The target was a DUF6036 family nucleotidyltransferase from Halomonas, possibly a single domain of the protein.

Target sequence: MVTQSNVPNVEVYVASALDVAISKLGRFGDRDQHDIQALLQLPYVDIGEFERLAREAISYYVGDETRILGNLKVVLDNYHA

Starting minibinder sequence: SPVLRMYHALFRLRTSKGIRSIDMDVWLLEGGRAHVEFEFDGVEYEAEGSLDDVFARLREIFPEEEARLLSAALAELHNEMVREAQ

Co-folded model of the target and the binder:
Amino acid sequence: MVTQSNVPNVEVYVASALDVAISKLGRFGDRDQHDIQALLQLPYVDIGEFERLAREAISYYVGDETRILGNLKVVLDNYHA
Amino acid sequence: SPVLRMYHALFRLRTSKGIRSIDMDVWLLEGGRAHVEFEFDGVEYEAEGSLDDVFARLREIFPEEEARLLSAALAELHNEMVREAQ
């Protein structure tokens, strides 16, 4: 996502907490799992929105989407535990 | 400190010596405080406090031109995050 900046000679591209959490489902190392948990605890982050957007992002994935869906299940199971 | 908002930001700086790209995790905390984390030359850094505290840390780590550009852009992002949290 691109944010328009009024600072000369700087371009700023931002990703939201949800975007960051979803992106970490791909690699899903121990640090990524910890980061996802922390991001999902933010007060304005909705777990239902996370799941919906994650499933949408995975539907466009070219590769082993079954593995990434498994990672999503781990995250959702841990969130609801 | 309670976290109010978070963005991951990529800052592309057009400096006199070329383009420099800096990835930074940016958190807005209560009271308009900020927390930032980034990697530079393989080293992880963090800074927390008022924006002035963060700017001082950036001046310690980055060359003068980069620190100035980063600080200006970070101030703009932080101000937007403050508006969003209200």
């Amino acid at each position: 996502m691109v944010t328009q900046s009024n600072v000369p000679n700087v371009e700023v591209y931002v990703a939201s907490a949800l975007d960051v959490a979803i992106s970490k489902l791909g690699r899903f190392g121990d640090r990524d799992q910890h980061d996802i948990q922390a991001l999902l605890q933010l007060p304005y982050v909705d777990i239902g929105e996370f799941e919906r957007l994650a499933r949408e992002a995975i539907s466009y994935y070219v590769g082993d989407e079954t593995r990434i869906l498994g990672n999503l299940k781990v995250v959702l199971d841990n969130y609801h535990a | 400190s309670p976290v109010l908002r978070m963005y991951h930001a990529l800052f592309r700086l057009r400096t006199s010596k070329g383009i420099r790209s800096i990835d930074m995790d940016v958190w807005l905390l209560e009271g308009g405080r900020a927390h930032v984390e980034f990697e530079f030359d393989g080293v992880e850094y963090e800074a927390e406090g008022s924006l002035d505290d963060v700017f001082a840390r950036l001046r310690e780590i980055f060359p003068e031109e980069e620190a100035r550009l980063l600080s200006a852009a970070l101030a703009e992002l932080h101000n937007e995050m403050v508006r969003e949290a209200q």

All structures and binding effects described here were computed rather than measured, and however plausible, they remain predictions.

The first design carried H8N/L13V in the binder's first strand, where His8 had formed a backbone hydrogen bond with target Ala15 and Leu13 had packed against target Val10. The pair was predicted to strengthen binding and became the working design. Both contacts survived, and binder Phe11, Trp27 and Glu37 newly engaged target Val10, Leu39 and Arg31, respectively. The smaller side chains may have let the binder settle closer.

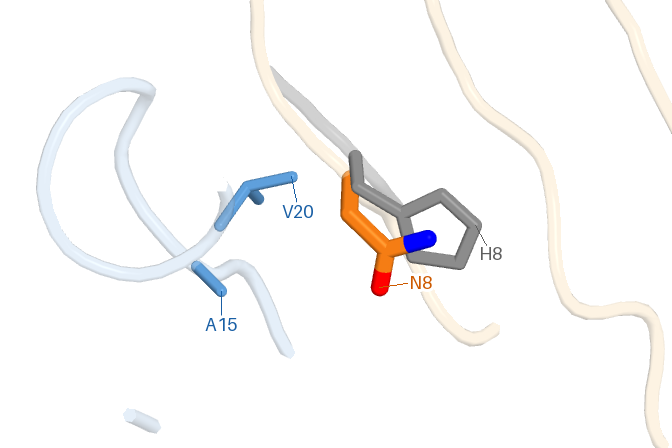
H8N beside target Ala15 and Val20, with the old side chain gray, the new one orange and target residues blue. Dashes in these pictures mark polar contacts in a single prediction; the text goes by what most predictions agree on, which may be fewer bonds.

R5G/R14H altered the same strand. Arg5 had rested on target Tyr44, while Arg14 had packed against target Asn9 and paired with its backbone. The mutations were computed to be unfavorable and were dropped. His14 preserved the Asn9 contacts, but Gly5 only grazed target Leu42 and Tyr44, making lost packing at position 5 the likelier cause.

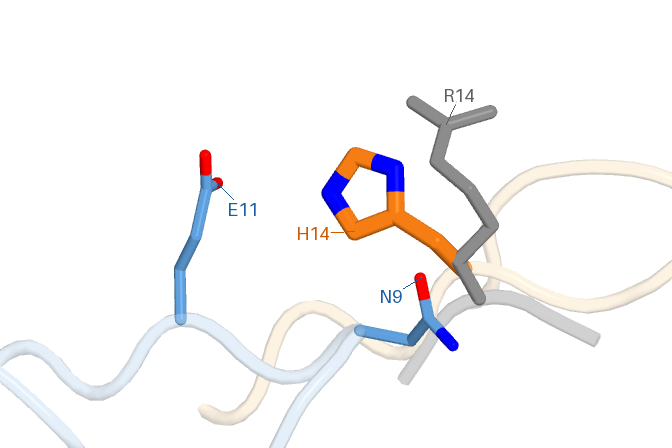
R14H with target Asn9 and Glu11.

In M6A/L10V/E44K/A72G, binder Met6 had packed against target Ala17, Val20 and Leu39, with a backbone hydrogen bond to Tyr44. Binder Leu10 had lain on target Tyr13 and helical Ala72 on target Val7, whereas Glu44 had no stable partner. The set was predicted to destabilize the complex greatly and was discarded. No reliable pose emerged, although alanine plausibly left Met6's hydrophobic site underfilled.

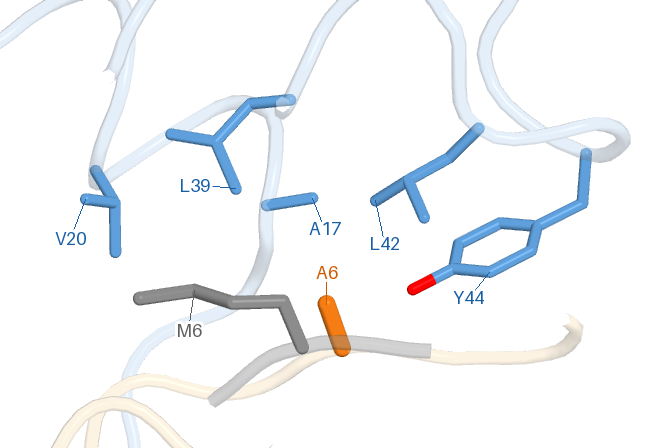
M6A among target Ala17, Val20, Leu39, Leu42 and Tyr44.

L4P/M6V/W27F/E37I replaced Met6 again, along with the peripheral Leu4, Trp27 on target Leu39, and Glu37, which had formed a salt bridge with target Arg31. Predicted binding weakened sharply, and the working design stood. The binder could not be placed with confidence. Smaller side chains near Leu39, the lost charge or proline's disruption of the strand could each have contributed.

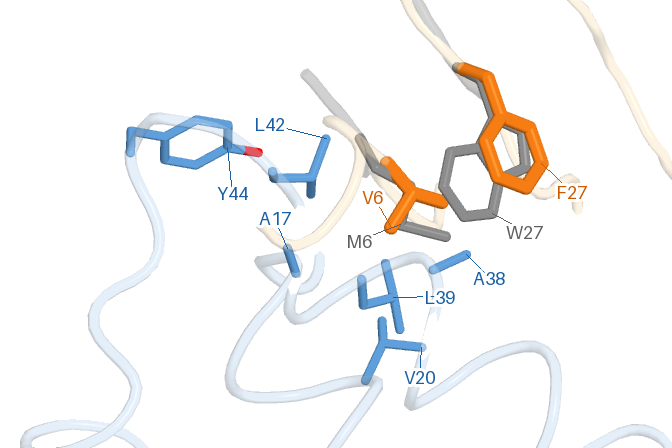
M6V and W27F, superimposed on the earlier pose, with target Ala17, Val20, Ala38, Leu39, Leu42 and Tyr44.

The next design was N8V/L10V/R12A/A73Y. Binder Asn8, Leu10 and Arg12 had paired with the backbone of target Ala15, Tyr13 and Glu11; Arg12 had also formed a salt bridge with Glu11 and packed on Tyr13. Helical Ala73 had touched target Val10. Computed to be highly unfavorable, the set was rejected. Its pose was uncertain, so the loss of arginine's interactions and crowding by tyrosine remained only candidate explanations.

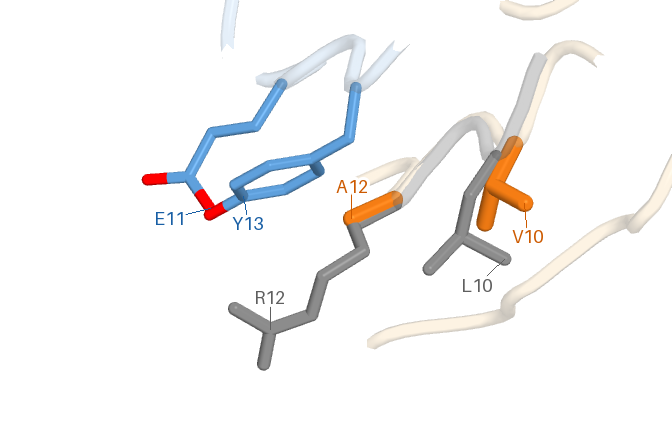
R12A and L10V, overlaid on the earlier pose, with target Glu11 and Tyr13.

Y7F/L77I changed Tyr7, which had spanned target Val14 and Ser16, and helical Leu77, which had only brushed Val14. The pair was predicted to weaken binding and was not kept. Ile77 reached target Gln4 and Val12, but Phe7 retained only Val14, suggesting that the tyrosine hydroxyl helped the side chain reach the polar Ser16.

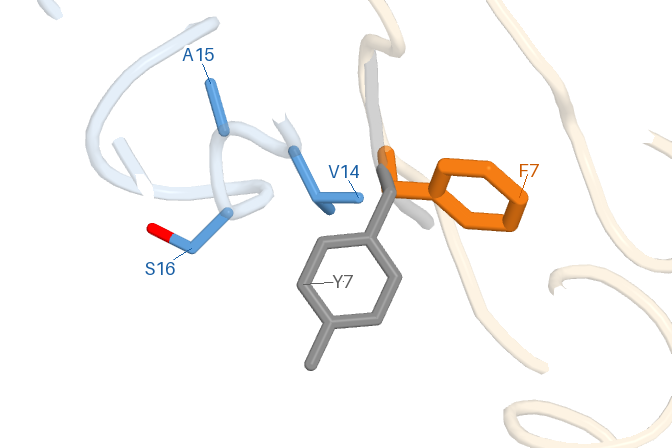
Y7F with target Val14, Ala15 and Ser16.

With A9L/R12N, the mutations fell on Ala9, in marginal contact with target Val12, Tyr13 and Val14, and on Arg12, the partner of target Glu11 and Tyr13. They were predicted to destabilize the complex and were set aside. Leu9 packed against Val12 and Val14, but the short, neutral Asn12 kept only its backbone pairing. Binder Tyr7 also lost target Ser16, and Phe11 lost target Val10. The added packing apparently could not offset these losses.

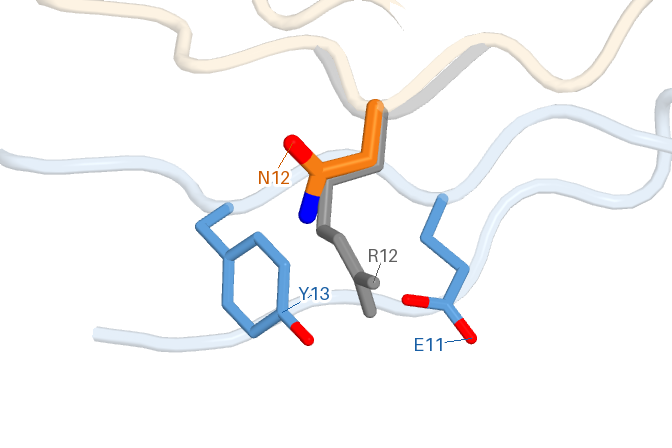
R12N with target Glu11 and Tyr13.

N8L/F11G/V13I/E76D involved Asn8 opposite target Ala15, Phe11 on target Val10 and Val12, and Val13 on target Val10. Helical Glu76 had hydrogen-bonded to the target's loop at Ser5 and Asn6. A large loss of binding was predicted, and the design was abandoned. No dependable pose was found. Glycine removed an aromatic ring and suits strands poorly, while aspartate may have been too short for the loop.

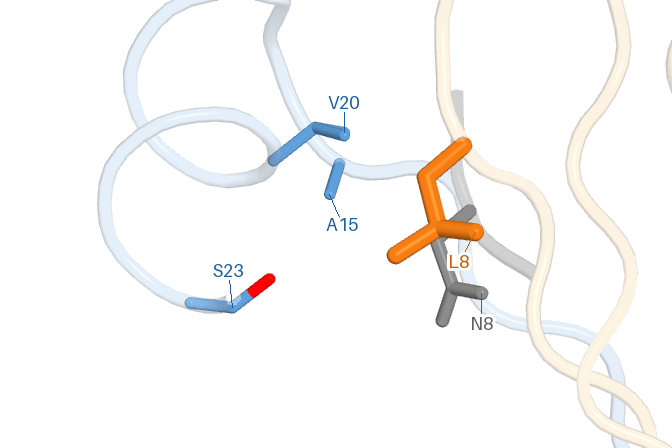
N8L near target Ala15, Val20 and Ser23.

In R5N/Y7V/R14H/D52E, the three strand residues had packed against target Tyr44, Val14 with Ser16, and Asn9, respectively; Asp52 had made no steady contact. The combination was computed to be strongly unfavorable and was not adopted. Asn5 traded packing for a hydrogen bond to Tyr44, Val7 lost Ser16, and binder Met6 lost its backbone bond to Tyr44. Binder Asp25 also approached the like-charged target Asp35. Shorter side chains at positions 5 and 7 probably loosened this end of the strand.

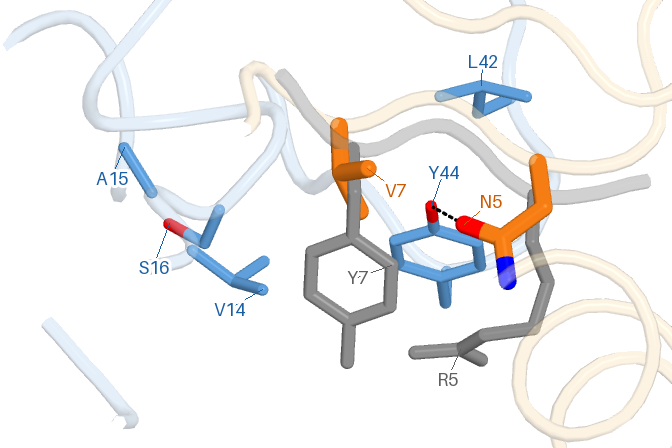
Y7V and R5N with target Val14, Ala15, Ser16, Leu42 and Tyr44.

R5F/Y7I/A73V/E76Y revisited Arg5 on target Tyr44 and Tyr7 on target Val14 and Ser16, together with Ala73 on target Val10 and Glu76 at the Ser5–Asn6 loop. The complex was predicted to be much less stable, leaving the working design unchanged. Phe5 still packed on Tyr44, Val73 added target Val7, and binder Glu46 paired with target Arg31. However, Ile7 lost Ser16, Tyr76 made no hydrogen bonds to the loop, and binder Asp25 again neared target Asp35. Packing seemed a poor substitute for these polar contacts.

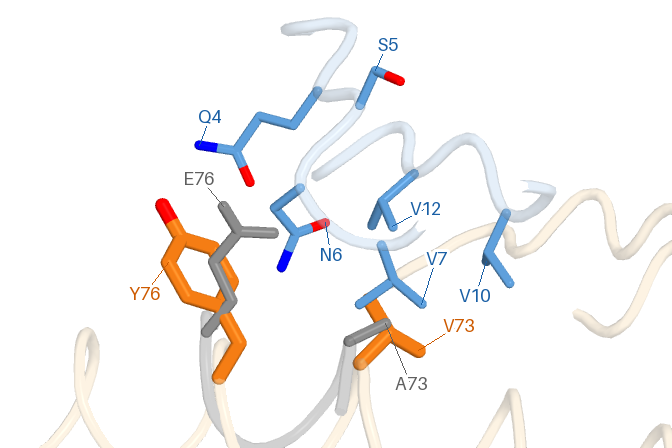
E76Y and A73V with target Gln4, Ser5, Asn6, Val7, Val10 and Val12.

N8F/E37I replaced Asn8, paired with the backbone of target Ala15, and Glu37, paired with the charge of target Arg31. The mutations were predicted to weaken binding greatly and were discarded. Phe8 kept the backbone bond and reached target Met1 and Val20, but Ile37 could not form the salt bridge, and binder Phe11 lost target Val10. Either the missing charge or displacement by the bulky ring may have been responsible.

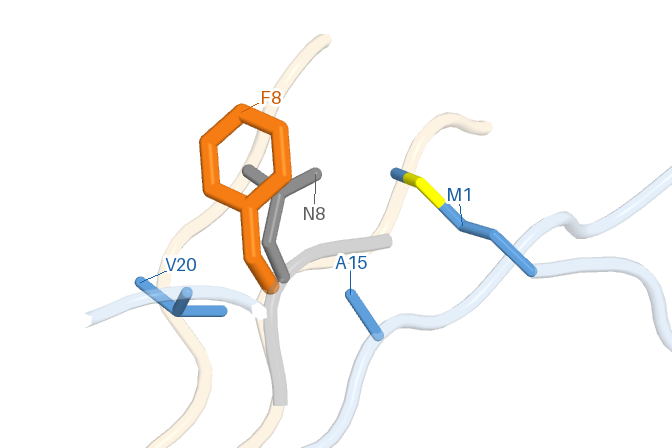
N8F with target Met1, Ala15 and Val20.

V3Q/M6L/R12F/L77T changed Val3, a loop residue on target Leu42, along with Met6 in its hydrophobic site, Arg12 beside target Glu11, and the marginal Leu77. The computed effect was very unfavorable, and none was retained. Without a credible pose the cause was unclear, but phenylalanine could not pair with Glu11's charge, and branched leucine may have fitted less well than flexible methionine.

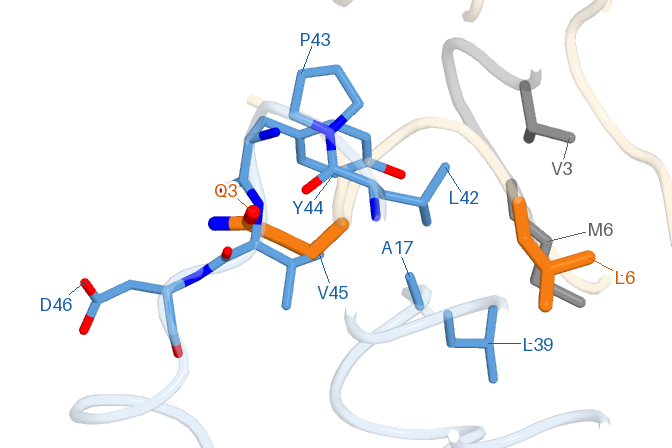
M6L and V3Q, placed on the earlier pose, with target Ala17, Leu39, Leu42, Pro43, Tyr44, Val45 and Asp46.

In V3L/R14H/A34I/L69I, Val3 had touched target Leu42, Arg14 target Asn9, and helical Leu69 target Val10; Ala34 had no steady partner. Predicted to stabilize the complex, this set became the working design. Ile69 packed against both Asn9 and Val10, His14 preserved the strand pairing, and Leu3 made only glancing contacts. Binder Trp27 gained target Leu42 and Glu76 gained target Val7, although binder Val13 lost target Val10. Broader packing may explain the gain, but no single mutation could be credited.

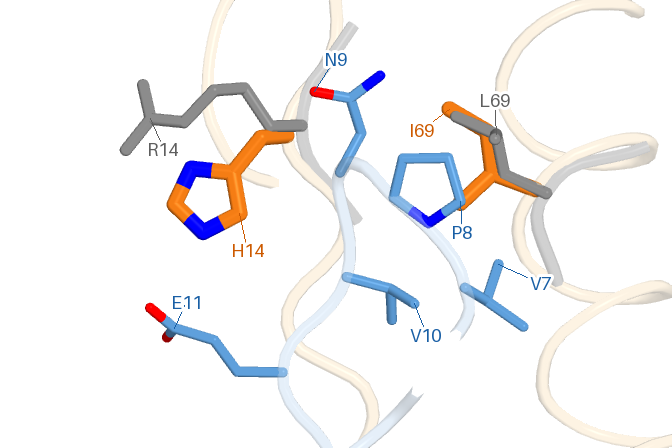
L69I and R14H with target Val7, Pro8, Asn9, Val10 and Glu11.

R5Q/M6Q/A9I/E76M altered Arg5 on target Tyr44, Met6 on target Ala17, Val20 and Leu39, the lightly engaged Ala9, and Glu76 at the target's Ser5–Val7 loop. Binding was predicted to weaken severely, so the design was dropped. No pose could be trusted. Placing a polar amide in a hydrophobic site and a nonpolar chain at a hydrogen-bonding site probably mismatched both.

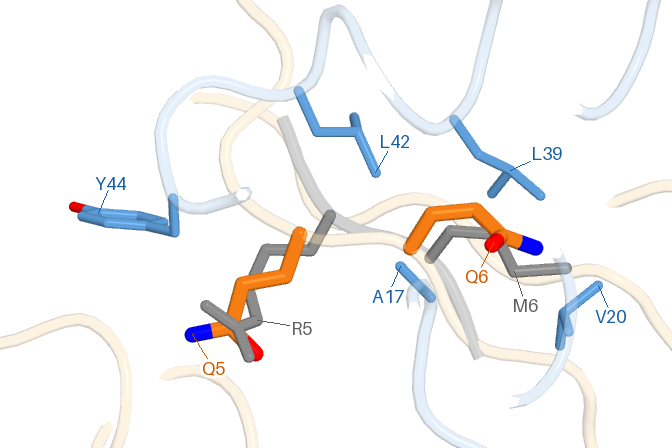
M6Q and R5Q with target Ala17, Val20, Leu39, Leu42 and Tyr44.

Y7K/S21D/W27Y/H35R replaced Tyr7, on target Val14 and Ser16, and Trp27, by then on target Ala38, Leu39 and Leu42. Ser21 and His35 had no stable contacts. The set was predicted to destabilize the complex substantially and was rejected. Lys7 kept only Val14, Tyr27 disengaged, and binder Arg12 lost its salt bridge to target Glu11 and its packing on Tyr13. The smaller ring apparently could not cover the surface that tryptophan had.

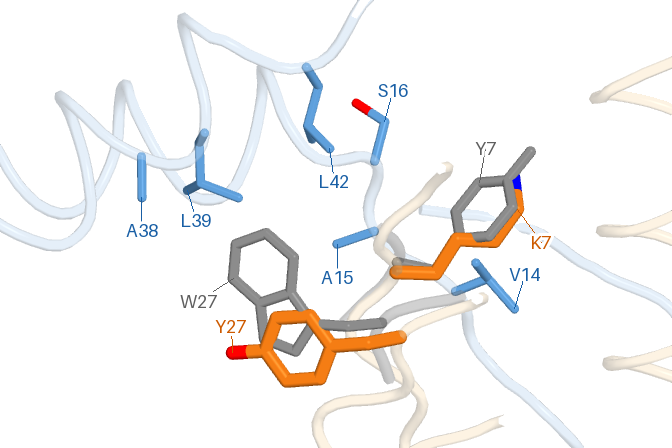
Y7K and W27Y with target Val14, Ala15, Ser16, Ala38, Leu39 and Leu42.

L3K/L10V changed Leu3, which had skimmed target Ala38, Leu42 and Pro43, and Leu10, which had packed on target Tyr13 and paired with its backbone. The pair was computed to be favorable and was carried forward as the working design. Lys3 remained peripheral, and binder Val10 kept only the backbone bond. The contacts did not explain the gain, though valine's preference for strands and lysine's for solvent may have helped.

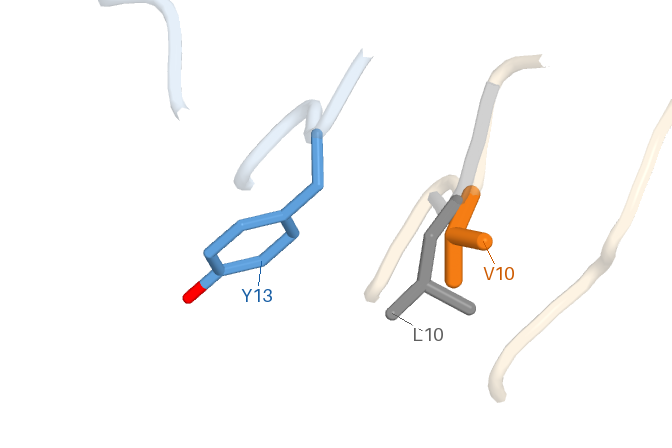
L10V beside target Tyr13.

In R5E/M6V/V10L/H14K, Arg5 had lain on target Tyr44 and Met6 in its hydrophobic site, while binder Val10 and His14 had paired with target Tyr13 and Asn9. A much less stable complex was predicted, and the mutations were not kept. Glu5 hydrogen-bonded to Tyr44, Leu10 packed on Tyr13, and Lys14 formed a salt bridge with target Glu11. Yet Val6 lost target Val20 and the backbone bond to Tyr44, binder Tyr7 lost target Ser16, and Trp27 lost target Leu42. The new contacts seemingly could not compensate for weaker anchoring around position 6.

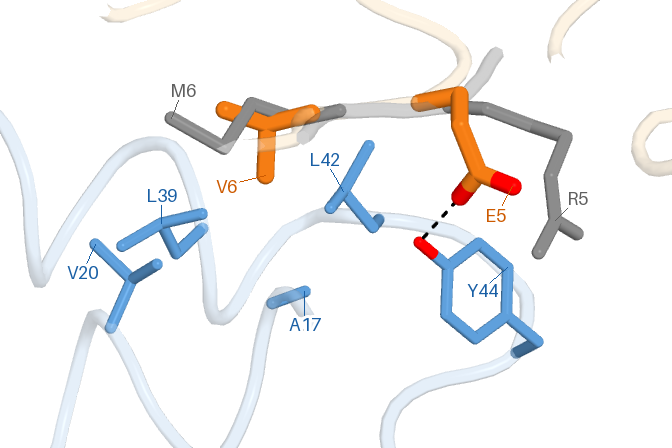
M6V and R5E with target Ala17, Val20, Leu39, Leu42 and Tyr44.

A9M/A72I enlarged Ala9, which had scarcely touched target Val12, Tyr13 and Val14, and helical Ala72, which had packed on target Val7. The pair was computed to be strongly unfavorable and was discarded. Met9 gained nothing and Ile72 stayed on Val7. Binder Leu77 reached target Val12, but Ala73 lost target Val10 and Glu76 no longer packed on target Ser5, suggesting that the extra bulk shifted the helix.

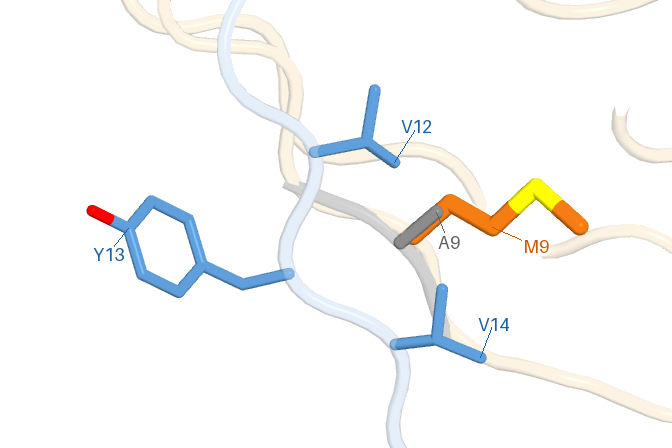
A9M with target Val12, Tyr13 and Val14.

The best design overall carried V3K/H8N/L10V/L13V/R14H/A34I/L69I. It was predicted to bind far more strongly than the starting design, with a confidently modelled interface.

Final sequence: SPKLRMYNAVFRVHTSKGIRSIDMDVWLLEGGRIHVEFEFDGVEYEAEGSLDDVFARLREIFPEEEARILSAALAELHNEMVREAQ

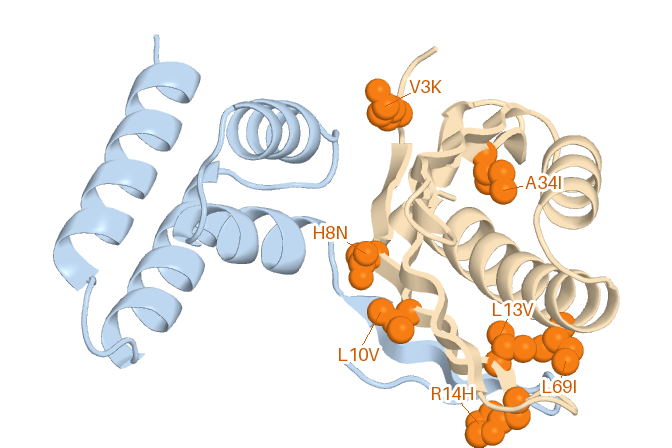
The final complex, with the target pale blue, the binder pale orange and side chains that differ from the start as orange spheres.

Because mutations were always combined, the preferences at individual positions were inferred. The predictions favored a binder strand paired through positions 8, 10, 12 and 14 with the backbone of target Ala15, Tyr13, Glu11 and Asn9. Modest side chains sufficed at 8, 10 and 14, whereas position 12 favored arginine, which served both Glu11 and Tyr13. Around this pairing, they favored long Arg5 on target Tyr44, flexible Met6 against target Ala17, Val20 and Leu39, Tyr7 across target Val14 and Ser16, Phe11 on target Val10 and Val12, and large Trp27 on target Ala38, Leu39 and Leu42. An acidic residue near target Arg31, finally binder Glu44, also appeared useful.

In the binder's second helix, the predictions favored Ile69 against target Asn9 and Val10, small alanines at 72 and 73, and Glu76 hydrogen-bonded to target Ser5 and Asn6. They disfavored designs that replaced Met6 or Tyr7, shrank Trp27, removed the charge at 12 or 76, put hydrophobic residues at 8, or added bulk at 9, 72 or 73.